Minibinder variants against YtxJ

The target was the bacillithiol system protein YtxJ from unclassified Planctomycetota, possibly a single domain of it.

Target sequence: MTTSREIQLPSDPAAAAAALREASMETDVVVFKKSPICPVSTRAEFEFKTWLKSVPDSETTRFAMIDVIAEKPLARGLTAELGIDHQSPQALWFSGGEMSWHDSHGALTRDRFAAGAGA

Starting binder sequence: SREAFARFVERMLREMARRNPRAFKRFLELYKDDQNLPPDASDEEVMQAYIKNMERLFDLLAAGQ

Co-folded model of the target and the binder:
């Protein structure tokens, strides 16, 4: 089910932020926060998964998924730990031990993900 | 068109509200929290916010297609 590039986050928000920063020292990590009740999230998730399928096997970027309804404490606590507002849908890109960018809603396109940390 | 789509969505939402008002109220409360809408937003205000989000989706699909 889960690809080798998917990582699982701790449910504790501070631990999740630490895990993301640490993991991003090895490879970039993108977190995709999705909402099952937000229509824009469905489109953004399609874009994200389309990008994931398009990357070559040599691609080392890893990812994590958060359901903002089912995992609300993690979804809200993680963005609080990072000092940013919660959005739904939302993507967080980590590189070199820090969050490189975050964006939400219509900005979440396959081209945005393909640009990686350097957008 | 966007306007016709929005009217369709509104008709659907109002029909759902009539058929199952308790479930619809729970949906609006969940959506209000999910989207960080003001806690004191009325049901009508939350419903209109959802419709605007659907209009945004319509625009995104039109631009991306």

All structures and binding effects here are model predictions, and experiments might show something different.

The first variant was Leu30→Asp + Leu57→Gln, in the binder's second and third helices. Neither leucine had assignable contacts, because the starting design could not be placed reliably on the target. The variant behaved in the model as a compromised binder. It had no reliable placement either, so contacts could not explain the loss, and the starting design remained the running best.

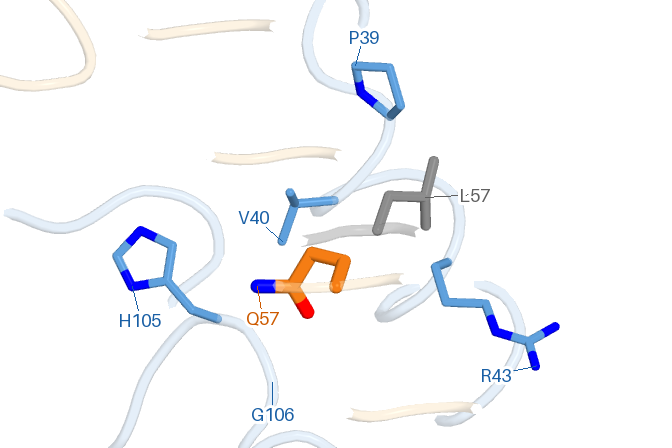
Leu57→Gln near target Pro39, Val40 and Arg43, with the old side chain in gray, the new one in orange and target residues in blue. In every panel, a dashed line is a polar contact in that particular model; the text counts only contacts that most of the models share.

Leu60→Phe changed another third-helix leucine with no known partners. Checked in silico, it looked like a binder upgrade and became the running best. The binder now had a credible pose, with Phe60 against target Arg43 and Phe46. The ring probably offered a broader surface to the arginine side chain and the target's own aromatic ring.

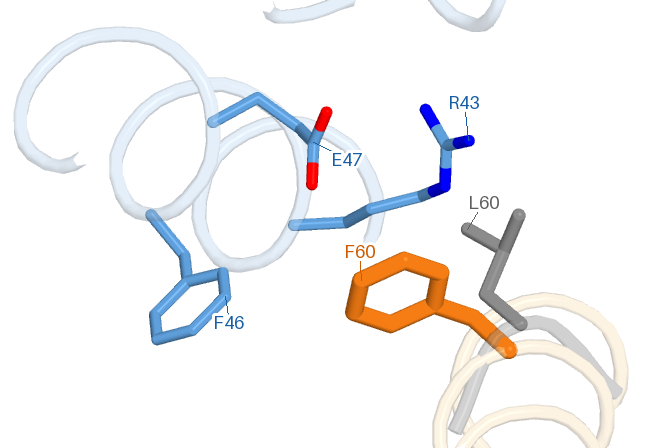
Leu60→Phe beside target Arg43, Phe46 and Glu47, with the two designs superimposed.

Asn53→Asp altered a third-helix residue that rested on target Pro39 and Val40. With this replacement, the binder was predicted to hold the target more firmly, and it was carried forward. Asp53 kept the same partners, while binder Tyr31 gained contact with Pro39. The helices may have settled better around the proline, though the contacts did not show why a negative charge helped.

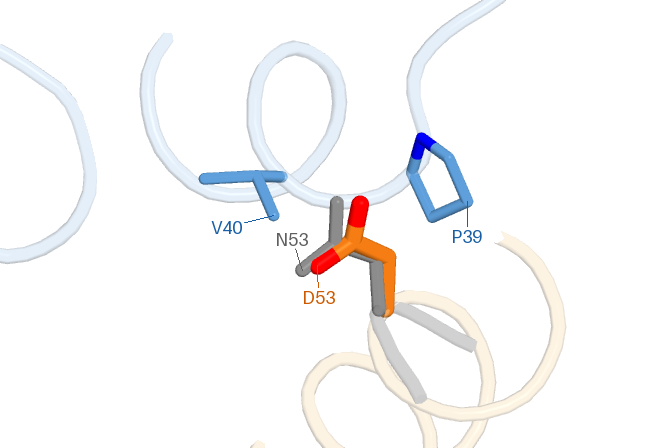
Asn53→Asp with target Pro39 and Val40.

Next came Asp53→Asn + Phe60→Tyr. Asp53 lay on target Pro39 and Val40, and Phe60 on target Arg43, Phe46 and Glu47. Binding was expected to decrease relative to the running best. Both positions kept their partners and Tyr60 added a hydrogen bond to Glu47, but binder Leu30 lost target Ile37 and binder Tyr31 lost Pro39. Undoing the helpful aspartate could have been enough to cause the drop, so the tyrosine's own effect stayed unresolved.

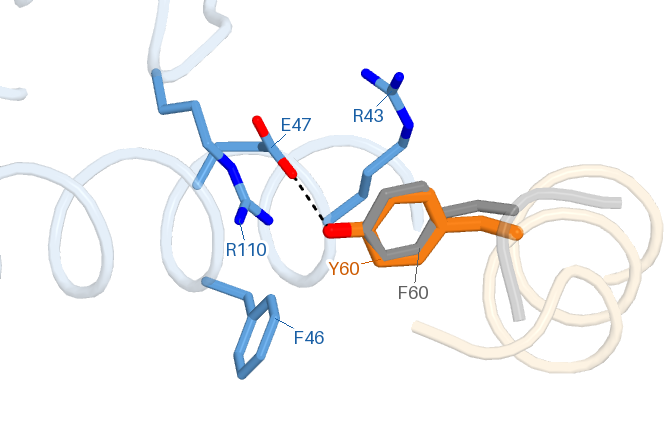
Phe60→Tyr among target Arg43, Phe46, Glu47 and Arg110.

Val46→Thr changed a third-helix residue with no lasting target contact. The prediction was that introducing it would weaken binding. Thr46 also stayed off the target. Binder Gln65 gained a hydrogen bond to target Arg110, but binder Leu30 and Tyr31 lost target Ile37, and Tyr31 lost target Cys38 too. A polar hydroxyl may have disturbed the internal packing that positioned the second helix.

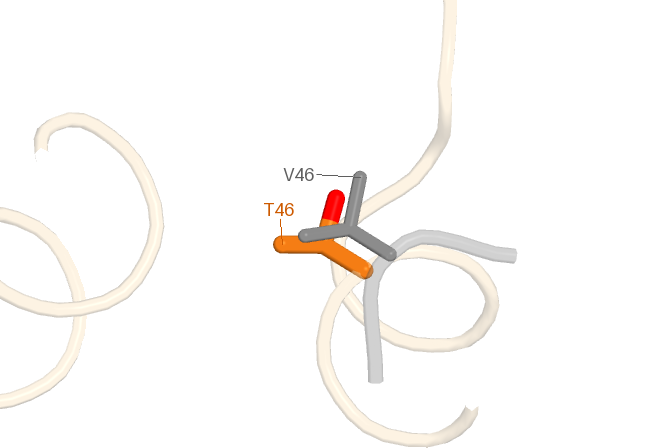
Val46→Thr, with no target residue near enough to draw.

Asp34→Val replaced a second-helix residue that hydrogen-bonded to target Ser35 and Ser88 and leaned on target Ile37. The replacement likely made the binder much looser than the running best. No dependable pose remained. Valine cannot accept hydrogen bonds with its side chain, so it presumably left the serines without their partner.

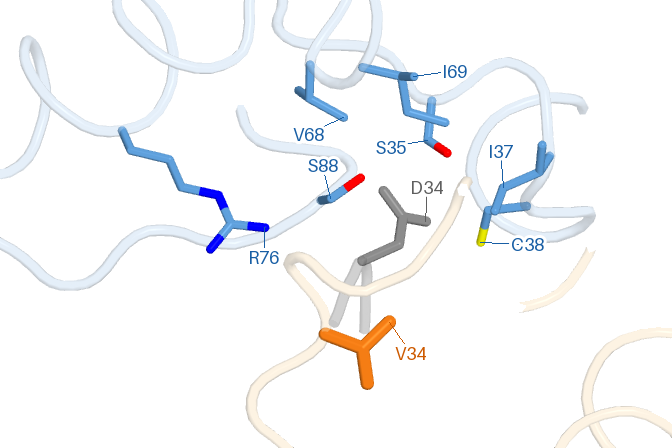
Asp34→Val near target Ser35, Ile37 and Ser88, with the two designs superimposed.

Gln35→Leu changed the neighbouring binder residue, which touched target Cys38 and hydrogen-bonded to the backbone of target Ser88. The variant behaved in the model as a severely compromised binder. Leu35 still touched Cys38 but could not make the hydrogen bond. Binder Tyr31 and Asp34 both came off target Ile37, although binder Asn36 gained a bond to target Gln87. The glutamine amide had probably helped hold this stretch in register.

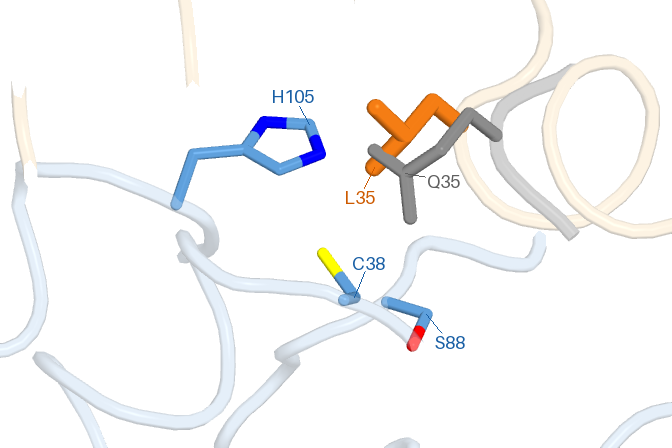
Gln35→Leu with target Cys38, Ser88 and His105.

Asp34→Tyr put an aromatic residue in place of the aspartate that met target Ser35, Ile37 and Ser88. Checked in silico, it looked like a major downgrade. The binder could no longer be placed with confidence. Tyrosine can hydrogen-bond, but its hydroxyl sits at the end of a bulky ring, probably too far out to stand in for a short carboxylate.

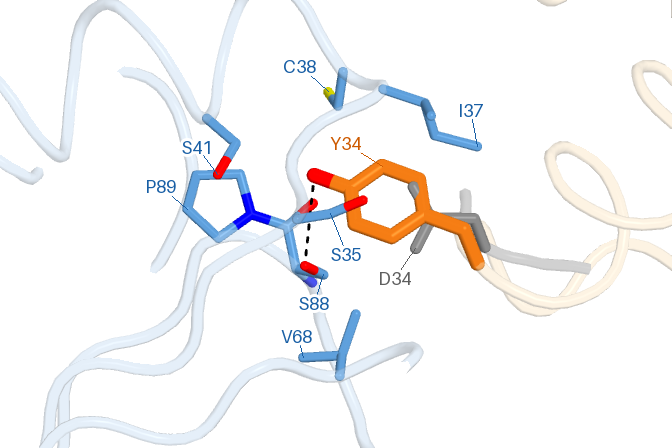
Asp34→Tyr near target Ser35, Ile37, Cys38 and Ser88.

Leu57→Trp enlarged a third-helix residue that packed against target Pro39. With it, the binder was predicted to hold the target far less firmly. The model found no convincing arrangement of the complex, which suggested that the rigid indole did not fit the space leucine had occupied.

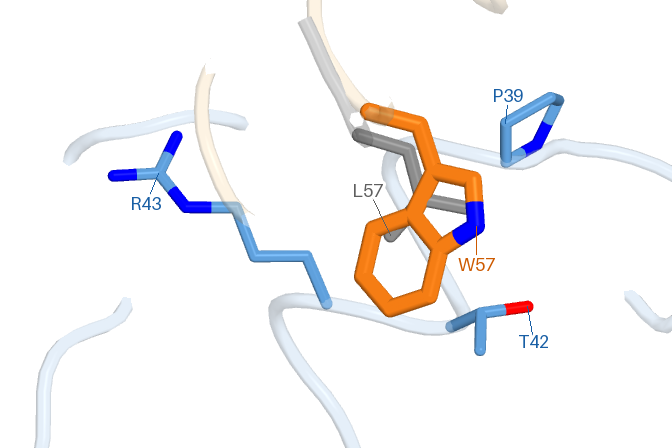
Leu57→Trp beside target Pro39, Thr42 and Arg43.

Arg56→Val changed the adjacent binder residue, which had made no consistent contact with the target. Binding was expected to increase, and this variant became the running best. Val56 packed against target Val40. A compact nonpolar side chain plausibly suited that hydrophobic neighbour better than a long, charged one, and the replacement may also have eased repulsion from nearby target Arg43.

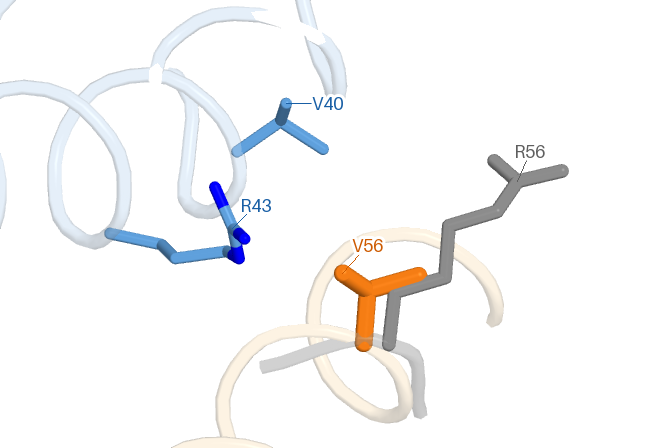
Arg56→Val with target Val40 and Arg43.

Asp34→Leu was made on this new background, where the aspartate still bonded to target Ser35 and Ser88 and touched target Ile37. Introducing it was predicted to weaken binding greatly. Leu34 lay against Ser35 and target Ile69 without the hydrogen bonds. Binder Tyr31 lost Ile37, and binder Asp33 lost its salt bridge to target Lys72 and its backbone hydrogen bond with target Arg76. Binder Asn36 gained a bond to target Gln87. Nonpolar packing apparently could not substitute for the aspartate's polar anchoring.

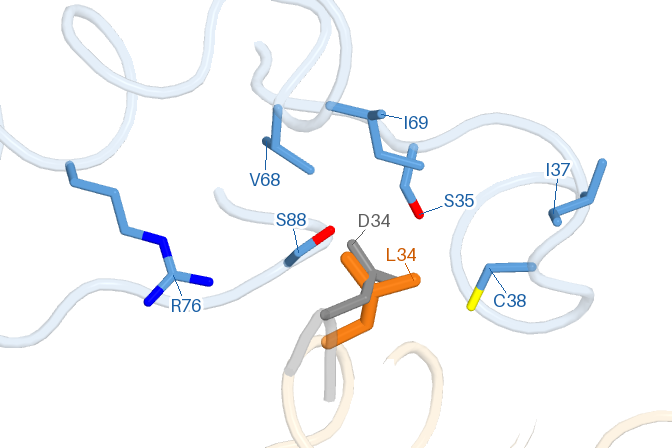
Asp34→Leu among target Ser35, Ile37, Ile69 and Ser88.

Asp34→His offered a polar ring at the same site, against target Ser35, Ile37 and Ser88. It likely made the binder much looser than the running best. There was no trustworthy pose to inspect. With valine, tyrosine and leucine also disfavored, the position seemed to need aspartate's small size, its negative charge or both.

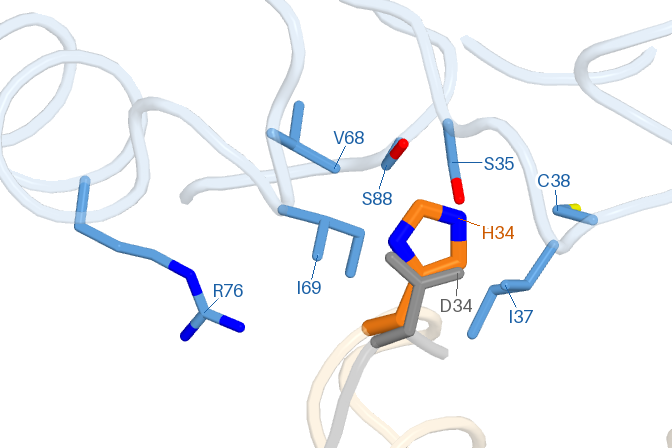
Asp34→His near target Ser35, Ile37 and Ser88.

Leu57→Phe replaced a leucine that by now contacted target Pro39, Thr42 and Arg43. The variant behaved in the model as a badly compromised binder. Phe57 kept Pro39 and Thr42 but missed Arg43. Binder Tyr31, Val56 and Phe60 lost their respective contacts with target Pro39, Val40 and Glu47. As with tryptophan, the ring was probably too bulky, and here it seemed to push its neighbours off the target.

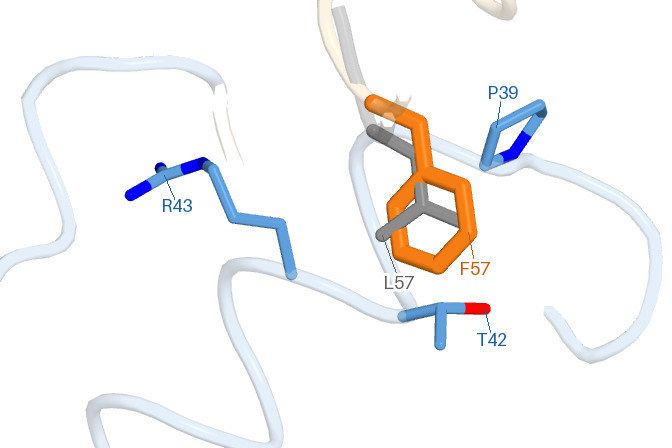
Leu57→Phe with target Pro39, Thr42 and Arg43.

Tyr31→Phe + Gln35→Lys changed two second-helix residues. Tyr31 covered target Ile37, Cys38 and Pro39, while Gln35 touched Cys38 and bonded to the backbone of target Ser88. Checked in silico, the pair looked like a steep downgrade. A well-defined pose was lost. Losing the glutamine amide would fit the earlier leucine result, but the missing tyrosine hydroxyl or the added charge could also have mattered.

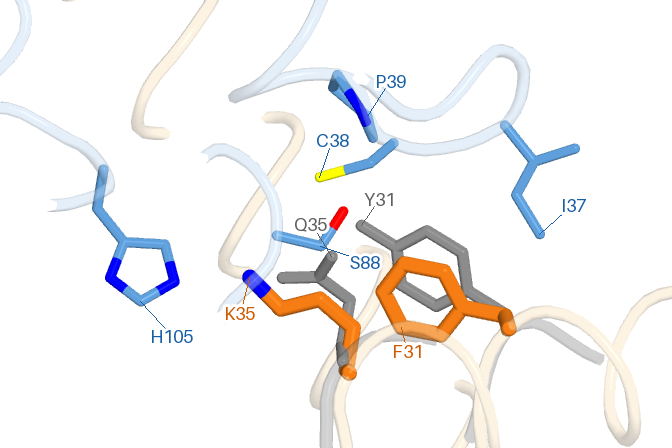
Tyr31→Phe + Gln35→Lys near target Ile37, Cys38, Pro39 and Ser88.

Asp33→Asn + Asn36→Gln changed the second helix and the loop after it. Asp33 formed salt bridges with target Lys72 and Arg76, plus a backbone hydrogen bond with Arg76, and Asn36 bonded to the backbone of target His86. With this pair, the binder was predicted to hold the target more firmly, and it became the running best. Asn33 kept the same partners through neutral hydrogen bonds, Gln36 kept the His86 bond, and binder Asp34 lost its bond to target Ser88. These contacts did not explain the gain, and neither replacement could be credited alone.

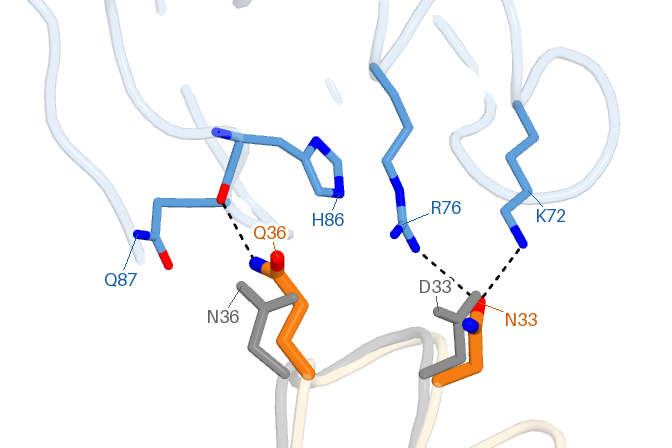
Asp33→Asn + Asn36→Gln with target Lys72, Arg76, His86 and Gln87.

Leu30→Val + Leu57→Val shortened two binder side chains. Leu30 lay on target Ile37 and Ile69, and Leu57 on target Pro39, Thr42 and Arg43. Binding was expected to fall sharply relative to the running best. Val30 reached only Ile37, and Val57 only Pro39. Binder Phe27 picked up Ile37, but binder Tyr31 lost target Cys38 and Pro39, and binder Gln35 lost Cys38. The valines probably left the interface underfilled, though their separate shares were unknown.

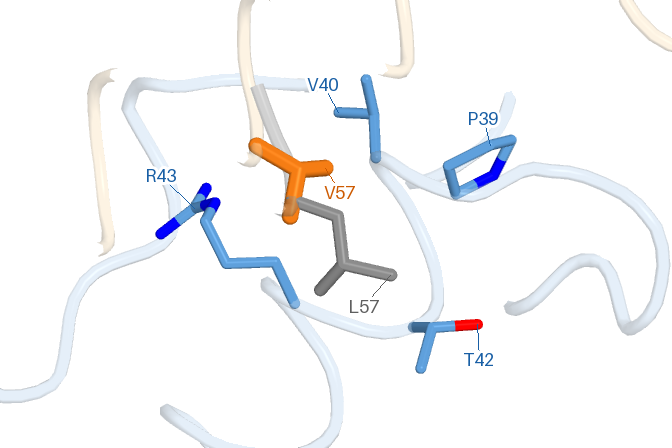
Leu57→Val beside target Pro39, Val40, Thr42 and Arg43.

The best design overall carried Asp33→Asn + Asn36→Gln + Asn53→Asp + Arg56→Val + Leu60→Phe. It was predicted to bind far better than the start, and its interface was modelled with confidence.

Final binder sequence: SREAFARFVERMLREMARRNPRAFKRFLELYKNDQQLPPDASDEEVMQAYIKDMEVLFDFLAAGQ

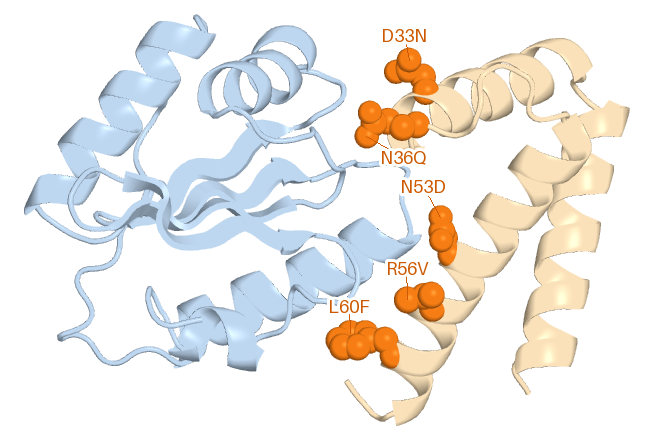
The whole final complex, with the target in pale blue, the binder in pale orange and side chains that differ from the start as orange spheres.

The predictions favored closely fitted packing around the target's Ile37 to Val40 stretch and the helix continuing from it. Binder Leu30 and Tyr31 covered Ile37, while binder Tyr31, Tyr50, Asp53, Met54 and Leu57 surrounded Pro39. On the binder, the preferred choices were aspartate over asparagine at 53, a small hydrophobe at 56 against target Val40, leucine at 57, and phenylalanine at 60 against target Arg43, Phe46 and Glu47.

The predictions also favored a polar run at binder positions 33 to 36. Asp34 bonded to target Ser35, and the Gln35 and Gln36 amides met the target backbone at Ser88 and His86. Asn33 served target Lys72 and Arg76 without needing salt bridges. The changes to avoid were hydrophobic or ring-bearing residues at 34, loss of the amide at 35, aromatics at 57, shortening both leucines at 30 and 57, and threonine at 46, even though that position lay outside the interface.